# Antibody Fv variants against Coxiella burnetii CbuK_0265

The binder, an antibody Fv, covers a patch of strands, loops and helix on the UPF0102 protein CbuK_0265 from Coxiella burnetii. Hydrophobic side chains share this surface with serines, lysines and accessible backbone groups.

Target sequence: MFSLTQKIGFNAEKTACRYLQKQGLSFITKNFRYKQGEIDLIMSDQSILVFIEVRYRRFSDFIHPVATVTPLKQRRLIKTELHYLQKHRLLDKISCRFDIVGITADRQITWIKNAIEVEY

Starting Fv: VH: QVQLQQSGPRLVRPSQTLSLTCAISGDSVSSTDYSWSWIRQSPSRGLEWLGRTYYGGEWENEYAVSVKSRITVNPDTSRNQFTLQLNSVTPEDTALYYCARAPNDLYPFLFDYWGQGTLVTVSS VL: QSALTQPASVSGSPGQSITISCTGTSSDVGNLLGRTWYQQHPDKAPKVLLYYLSVRASGVSSRFSGSKSGNTASLTISGLQAEDQADYHCSSVNSNQQAVFGGGTKLTVL

This is the structural model for those sequences.
């Protein structure tokens, strides 16, 4: 099922990726899946591997983008991140973090670094 | 075991098209997990990435800026291979040509399997 | 200016440690995380040594290690052995999201 943003011609993930590239990050892959979880973007920030969840909202409001990621969603994202690290033999060998990028219909972007804390 | 076996002519005249083939065994050229690249090596320029093809729902290509106007990299799913075509060659295109595989989800330029190399000479 | 700069050659005696540098501009060659090292023996294709700056590929000796300082990635080979004599290549990703290689470094074991 296509997301609502894809139906209206807006792609929040592409917008987030371009914004982050302007901030100096480099693209690695998108839509990495494991079981019921999916990570929207994987990028690098200098020597740090960055996992990114993109959140789109119709309106700029008082809700912090981290609050839009449920505890269940967070657990799925963490499991998917762990799978990526294990698949590529990176566990405990590389610095990484998990960010959230929130985008509103008026194109405001909120980038929260280390938004999801992962304990191994 | 993945193997990449190269074939193609070793002598090409200036202004002609250089064509090389890379046959894949132990994997599929249409795998969504990998991309398929051509890389060349010369004493004066070292290793130089030329371009790639990969399947990500549809076939995609990316080419190095330096050769973008002259290069085509094509998959052939029926023969499980991919090809390099480099048009309008000059003696500066003389090099050892390699094909190589890279994972799509682990920095797409980690080349984990390479062909044996084909030395192509461009001369009149 | 997307070039990665490596020394053309380095040398060392068995048992010594040697270091090969790979320097580029931060904006043109992307993030240091993309730095990858390959070993190439004569008449053979390159073989990956380190990826993601410092992670050793499967089967690579712990004598090979990676580090960084500023926009320079370094490959260090400790306990140098005769079979380490080879060409060493670094690679990264440039500002166009395309692979780039350094000029290569010939290591001579004396």
């Amino acid at each position: 099922m296509f997301s609502l943003t894809q139906k209206i011609g807006f792609n929040a993930e592409k917008t987030a990726c371009r914004y982050l590239q302007k901030q100096g990050l480099s693209f690695i892959t998108k839509n990495f899946r494991y079981k019921q979880g999916e990570i929207d973007l994987i990028m690098s920030d200098q020597s740090i591997l960055v996992f990114i969840e993109v959140r789109y909202r119709r309106f700029s409001d008082f809700i912090h983008p981290v609050a839009t990621v449920t505890p269940l969603k967070q657990r799925r994202l963490i499991k998917t991140e762990l799978h990526y690290l294990q698949k590529h033999r990176l566990l405990d060998k590389i610095s990484c973090r998990f960010d959230i990028v929130g985008i509103t219909a008026d194109r405001q972007i909120t980038w929260i670094k280390n938004a999801i804390e992962v304990e191994y | 075991q993945v193997q990449l076996q190269q074939s193609g002519p070793r002598l090409v005249r200036p202004s002609q098209t250089l064509s090389l083939t890379c046959a894949i065994s132990g994997d599929s050229v249409s795998s969504t997990d990998y991309s398929w690249s051509w890389i060349r090596q010369s004493p004066s320029r070292g290793l130089e990435w030329l371009g790639r093809t990969y399947y990500g729902g549809e076939w995609e290509n990316e080419y190095a800026v330096s050769v973008k106007s002259r290069i085509t990299v094509n998959p052939d799913t029926s023969r499980n291979q991919f090809t390099l075509q480099l048009n309008s060659v000059t003696p500066e295109d003389t090099a050892l040509y390699y094909c190589a595989r890279a994972p799509n989800d682990l920095y797409p330029f980690l080349f984990d399997y390479w062909g044996q190399g084909t030395l192509v000479t461009v001369s009149s | 200016q997307s070039a990665l700069t490596q020394p053309a050659s380095v040398s060392g005696s068995p048992g010594q440690s040697i270091t090969i540098s790979c320097t580029g501009t931060s904006s043109d060659v992307g993030n240091l995380l993309g730095r990858t090292w390959y070993q190439q023996h004569p008449d053979k294709a390159p073989k990956v040594l380190l990826y993601y700056l410092s992670v050793r590929a499967s089967g690579v000796s712990s004598r090979f290690s990676g580090s960084k300082s500023g926009n320079t990635a370094s490959l260090t080979i400790s306990g140098l052995q005769a079979e380490d004599q080879a060409d060493y290549h670094c690679s990264s990703v440039n500002s166009n999201q395309q692979a780039v290689f350094g000029g290569g470094t010939k290591l001579t074991v004396l």

Binder residues carry HC (heavy chain) or LC (light chain), and unprefixed residues belong to the target. Numbering runs sequentially along each chain. All structures and binding outcomes here are computed predictions, not measurements. Each round is compared with the reference, the best design so far.

## Round 1: HC p.Gly56Asp and LC p.Gly34Leu

Neither glycine, in CDR-H2 and CDR-L1 respectively, keeps a steady contact with the target. With both swaps, binding is expected to increase relative to the starting Fv.

HC Asp56 forms a salt bridge with Lys30, and LC Leu34 rests against Ile28 and Ser44. Either could explain the gain, and both enter the reference.

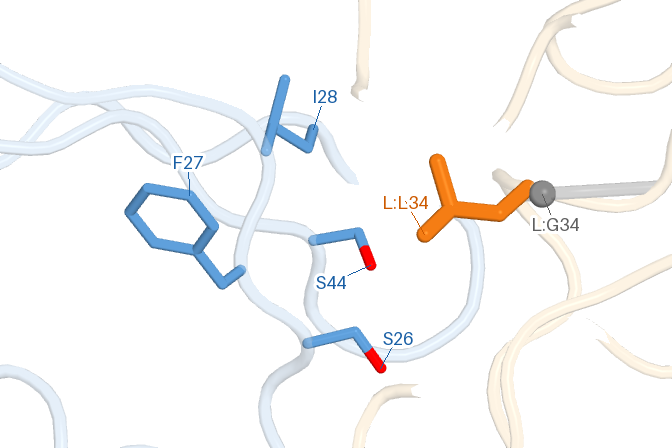
LC p.Gly34Leu near Ile28 and Ser44, with the old side chain gray, the new one orange and target residues blue. The close-ups each come from a single predicted structure, whose polar contacts are dashed; the description keeps to bonds found in a majority of the models.

## Round 2: LC p.Tyr51Phe and LC p.Ser58Phe

Framework residue LC Tyr51 hydrogen-bonds to the His88 backbone, while LC Ser58 grazes Arg89. In predicted binding, a large advantage goes to the reference.

The variant has no reliable placement. Losing the tyrosine hydroxyl may be responsible, but the two swaps cannot be separated.

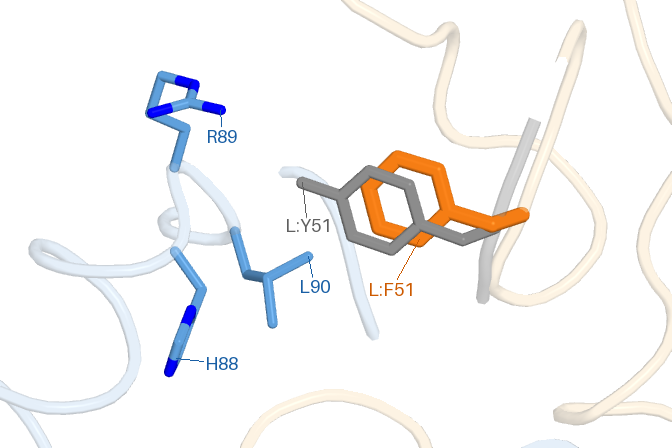
LC p.Tyr51Phe beside His88, Arg89 and Leu90.

## Round 3: LC p.Leu32Tyr

LC Leu32 shares a backbone-to-backbone hydrogen bond with Gln46. Given tyrosine, modelled binding drops sharply.

No dependable complex emerges. A backbone bond needs no particular side chain, so the contacts leave this unexplained.

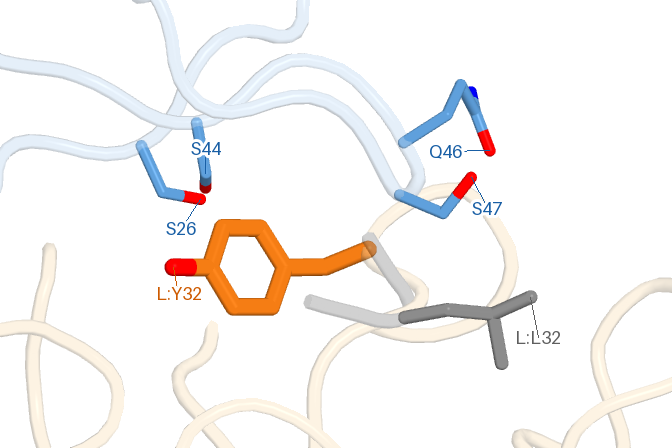
LC p.Leu32Tyr near Ser44, Gln46 and Ser47.

## Round 4: HC p.Leu106Asp and LC p.Ser58Pro

HC Leu106, in CDR-H3, lies against His88 and bonds to Tyr84 through its backbone. LC Ser58 brushes Arg89. Once both are swapped, binding is expected to decrease.

HC Asp106 keeps those partners and adds Phe32 and a Lys87 salt bridge, while LC Pro58 has no lasting contact. However, the Fv shifts, and HC Asp105 loses its Phe32 packing and Tyr84 bond. The adjacent aspartates may compete for one site, though the proline could also matter.

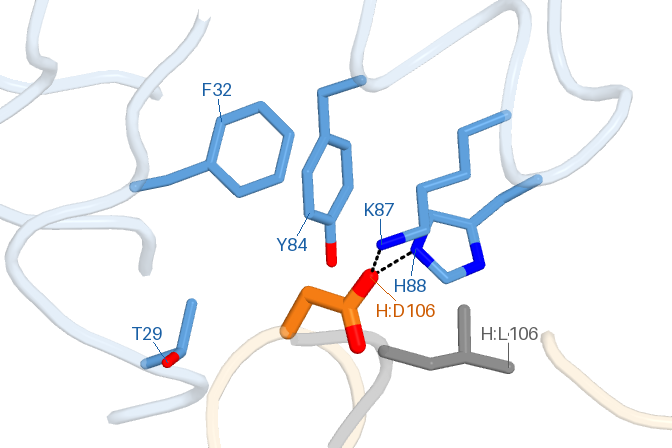
HC p.Leu106Asp among Phe32, Tyr84, Lys87 and His88.

## Round 5: HC p.Leu106Phe and LC p.Tyr51Asp

Both original residues meet His88, HC Leu106 by packing and LC Tyr51 by a hydrogen bond. The computed binding comparison strongly favors the reference.

The variant's position is uncertain. Either swap could disturb the fit around His88, phenylalanine by its bulk or aspartate by its short reach and charge.

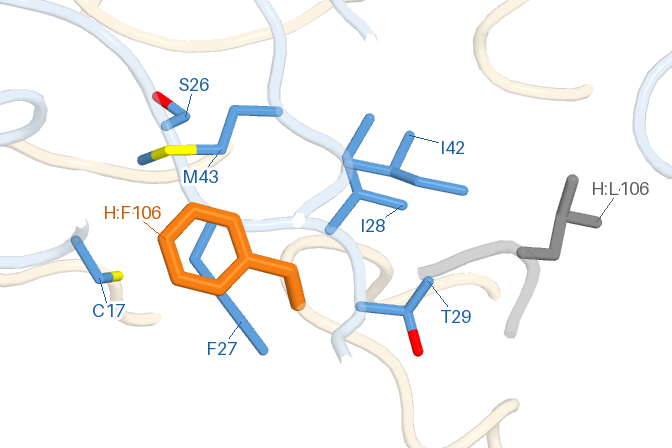
HC p.Leu106Phe with Phe27, Ile28 and Thr29.

## Round 6: HC p.Leu106Trp

This swap changes only HC Leu106, the partner of Tyr84 and His88. With tryptophan, predicted binding drops.

The new contacts cannot be assigned reliably. A broad, rigid indole may fit beside His88 less comfortably than leucine.

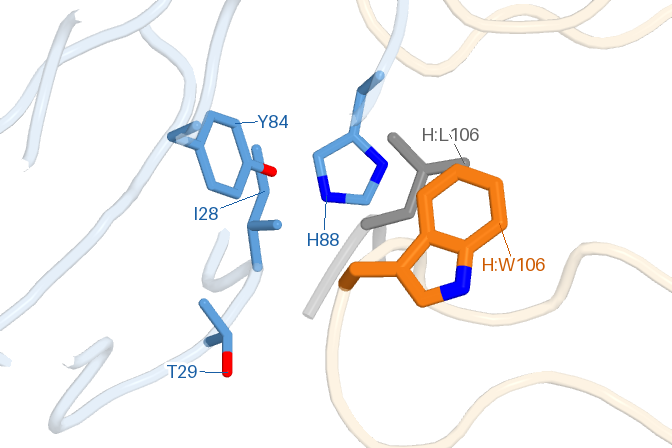
HC p.Leu106Trp near Ile28, Tyr84 and His88.

## Round 7: LC p.Leu33Tyr

LC Leu33 nestles against Ser44, Ser47 and Leu49, and its backbone pairs with that of Gln46. Binding is expected to fall far below the reference.

The Fv finds no clear position. Tyrosine probably overfills this niche, which could also pull the backbones apart.

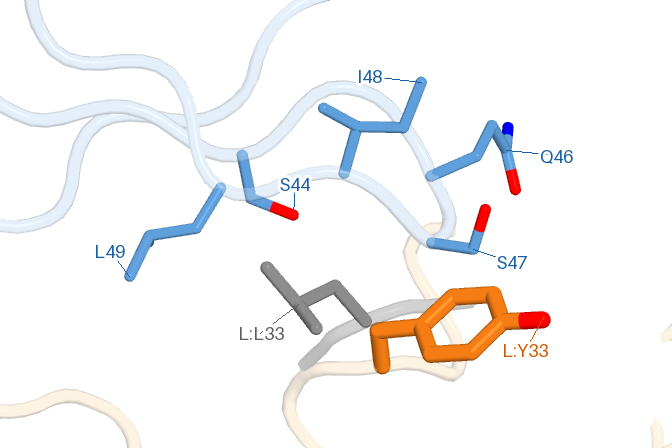
LC p.Leu33Tyr beside Ser44, Gln46, Ser47 and Leu49.

## Round 8: HC p.Asp33Ser and LC p.Leu32Pro

HC Asp33, in CDR-H1, has no stable target contact, while LC Leu32 bonds to the Gln46 backbone. On predicted binding, the reference leads by a wide margin.

No trustworthy arrangement results. Proline lacks an amide hydrogen and restricts the backbone, so it may distort CDR-L1, although the HC swap could contribute.

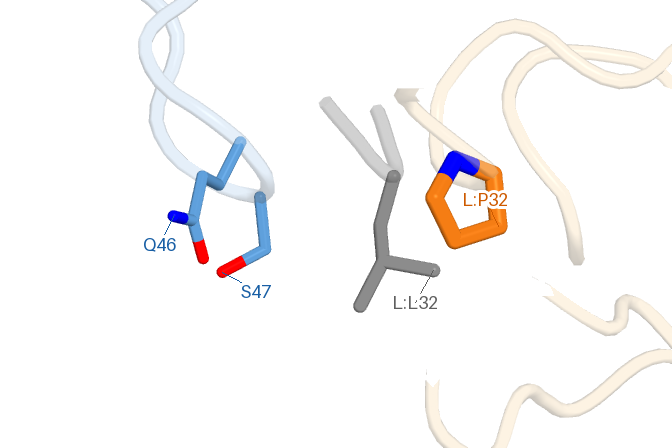
LC p.Leu32Pro next to Gln46 and Ser47.

## Round 9: HC p.Asp105Ile

HC Asp105 makes a salt bridge with Lys87, hydrogen-bonds to His88 and Tyr84, and leans on Phe32. Given isoleucine, modelled binding drops steeply.

The complex is poorly defined. A hydrocarbon side chain can neither pair with lysine's charge nor accept a hydrogen bond, which likely explains the loss.

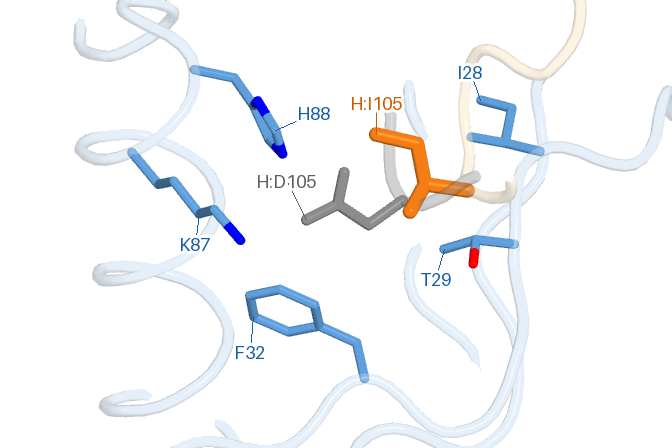
HC p.Asp105Ile near Phe32, Lys87 and His88.

## Round 10: LC p.Tyr52Phe

LC Tyr52, in CDR-L2, sits on Leu49, Leu90 and Ile94 and hydrogen-bonds to Tyr84. With phenylalanine, binding is expected to increase, and this variant becomes the reference.

The ring keeps its hydrophobic partners without the bond. HC Asp105 gains packing against Thr29, Tyr84 and His88, while some contacts elsewhere lapse, including the HC Asn104 bond to Thr29. This greasy patch may suit a ring that has no hydroxyl to strip of water.

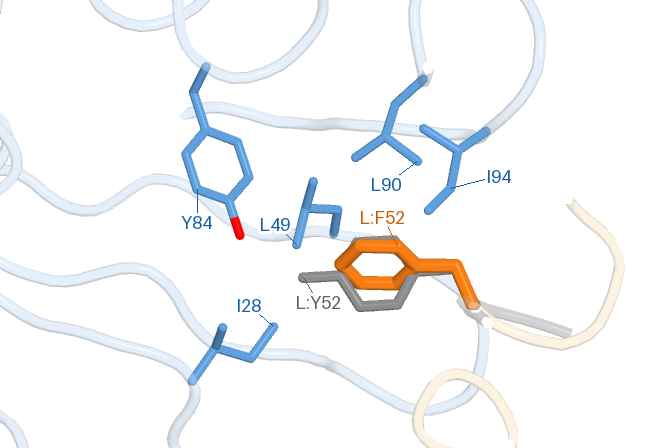
LC p.Tyr52Phe among Leu49, Tyr84, Leu90 and Ile94.

## Round 11: HC p.Leu106Phe

In the updated reference, HC Leu106 still rests on His88. Against phenylalanine alone, the reference holds a large advantage in predicted binding.

The variant cannot be placed with confidence. Aromatic shape seems unwelcome here, but size alone is no explanation, since the larger tryptophan costs less against its own reference.

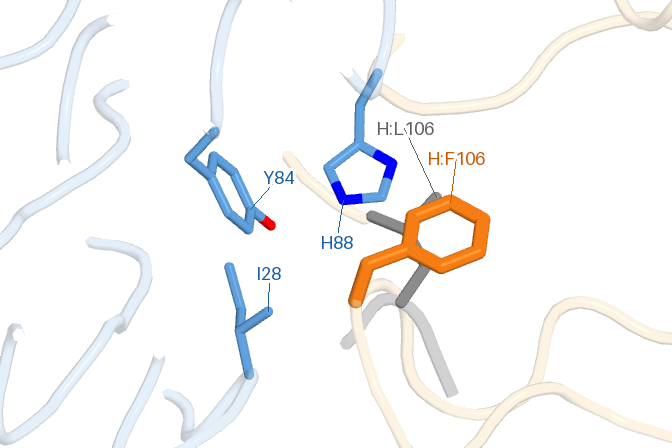
HC p.Leu106Phe near Ile28, Tyr84 and His88.

## Round 12: LC p.Tyr51Glu

LC Tyr51 reaches the His88 backbone with its hydroxyl. Given glutamate, computed binding drops heavily.

No convincing complex forms. Charged glutamate offers neither a ring nor a hydrogen-bond donor. Phenylalanine and aspartate also lack that donor, suggesting that the hydroxyl matters.

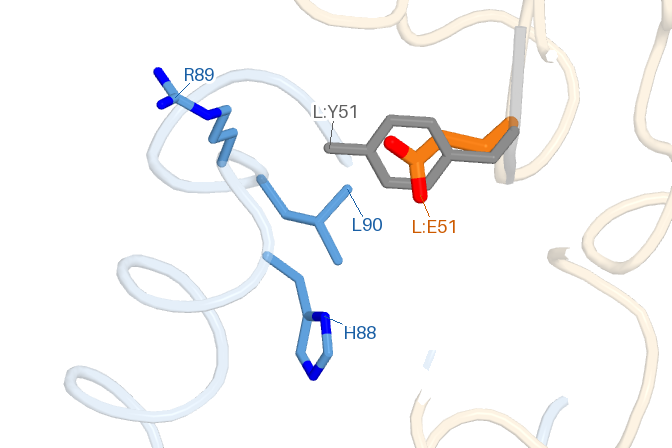
LC p.Tyr51Glu beside His88, Arg89 and Leu90.

## Round 13: LC p.Leu32Tyr

This swap recurs in a reference that carries LC Phe52, where LC Leu32 only skims Gln46. Binding is expected to decrease.

This time the Fv stays docked, with the tyrosine against Gln46. Packing is lost between LC Asn31 and Gln46 and between LC Lys68 and Ser47, so the ring may disturb its neighbors.

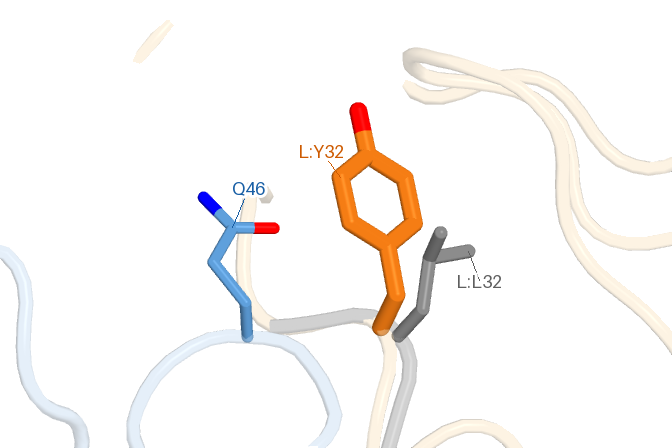
LC p.Leu32Tyr next to Gln46.

## Round 14: HC p.Asp105Thr

HC Asp105 now lies against Thr29, Phe32, Tyr84 and His88, with its salt bridge and hydrogen bonds intact. Predicted binding favors the reference by far.

The variant's contacts are unresolved. Threonine is polar but neutral and branched, so polarity alone appears insufficient beside Lys87.

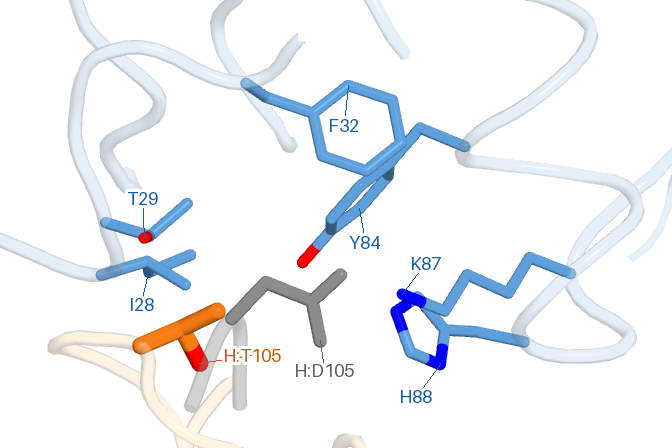
HC p.Asp105Thr among Phe32, Tyr84, Lys87 and His88.

## Round 15: HC p.Asp105Asn and LC p.Ser58Ile

HC Asp105 pairs with Lys87 and His88, and LC Ser58 lightly meets Arg89. With both swaps, modelled binding drops sharply.

The Fv has no settled placement. Asparagine keeps roughly aspartate's shape without its charge, again implicating the salt bridge, though LC Ile58 may share responsibility.

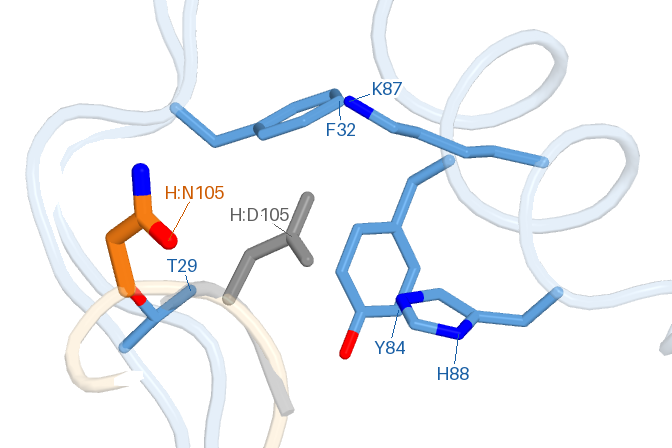
HC p.Asp105Asn near Tyr84, Lys87 and His88.

## Round 16: LC p.Asn31Tyr

LC Asn31 hydrogen-bonds to Ser26, Ser44 and the backbones of Gly24, Ser44 and Gln46. With tyrosine, binding is expected to decrease relative to the reference.

LC Tyr31 merely rests on Ser26. The compact amide both donates and accepts hydrogen bonds, and probably serves a network that the long ring cannot fit.

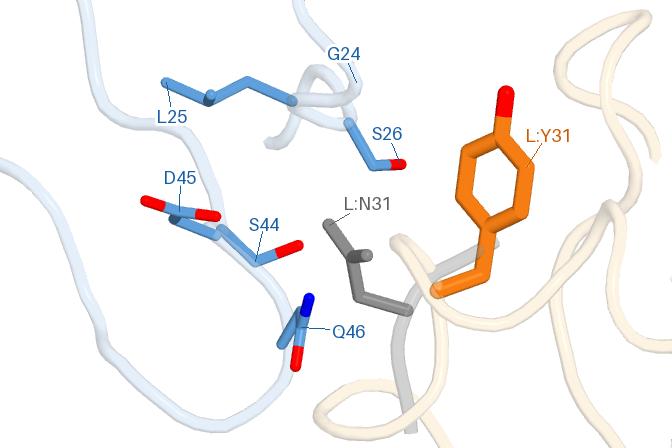
LC p.Asn31Tyr beside Gly24, Ser26, Ser44 and Gln46.

## Round 17: HC p.Tyr107Gly

HC Tyr107, in CDR-H3, makes only glancing contact with Ile28. In predicted binding, a large advantage goes to the variant, which becomes the reference.

Glycine hardly meets Ile28 either. Elsewhere, the HC Asp56 salt bridge to Lys30 and the HC Asn104 backbone bond to Thr29 reappear, LC Phe52 trades Ile94 for Ile28, and HC Asp105 loses some packing. Less bulk or greater backbone freedom may let the loop and its neighbors settle better.

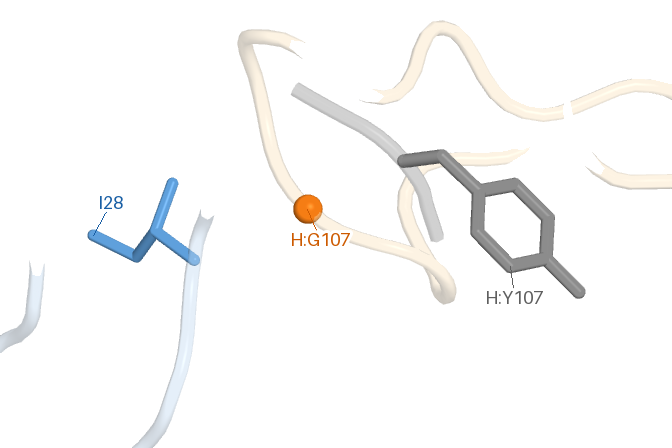
HC p.Tyr107Gly next to Ile28.

## The combined swaps

The best design overall carries HC p.Gly56Asp, HC p.Tyr107Gly, LC p.Gly34Leu and LC p.Tyr52Phe. Its predicted binding is far better than that of the starting Fv, and its interface is modelled with confidence.

Final Fv: VH: QVQLQQSGPRLVRPSQTLSLTCAISGDSVSSTDYSWSWIRQSPSRGLEWLGRTYYDGEWENEYAVSVKSRITVNPDTSRNQFTLQLNSVTPEDTALYYCARAPNDLGPFLFDYWGQGTLVTVSS VL: QSALTQPASVSGSPGQSITISCTGTSSDVGNLLLRTWYQQHPDKAPKVLLYFLSVRASGVSSRFSGSKSGNTASLTISGLQAEDQADYHCSSVNSNQQAVFGGGTKLTVL

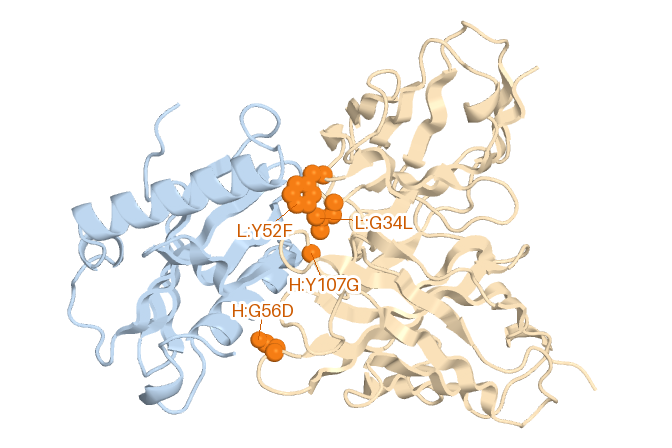
The whole final complex, with the target pale blue, the binder pale orange and side chains that differ from the start as orange spheres.

## What this target wants from a binder

In CDR-H3, the predictions favor a negatively charged HC Asp105 facing Lys87 and His88, an aliphatic HC Leu106 against His88, and a minimal HC Gly107. Around Ser44 and Gln46, they favor the small amide of LC Asn31, followed by LC Leu32 and LC Leu33. The adjacent aromatics have different needs: LC Tyr51 appears to use its hydroxyl at the His88 backbone, whereas nonpolar LC Phe52 suits Ile28 and Leu90. HC Asp56 near Lys30 and LC Leu34 on Ile28 are favored as a pair, with their separate contributions unknown.

The predictions argue against neutral replacements for HC Asp105, acidic replacements for LC Tyr51, and aromatic rings in place of HC Leu106, LC Asn31, LC Leu32 or LC Leu33. They also caution against adding contacts at one position at the expense of its neighbors.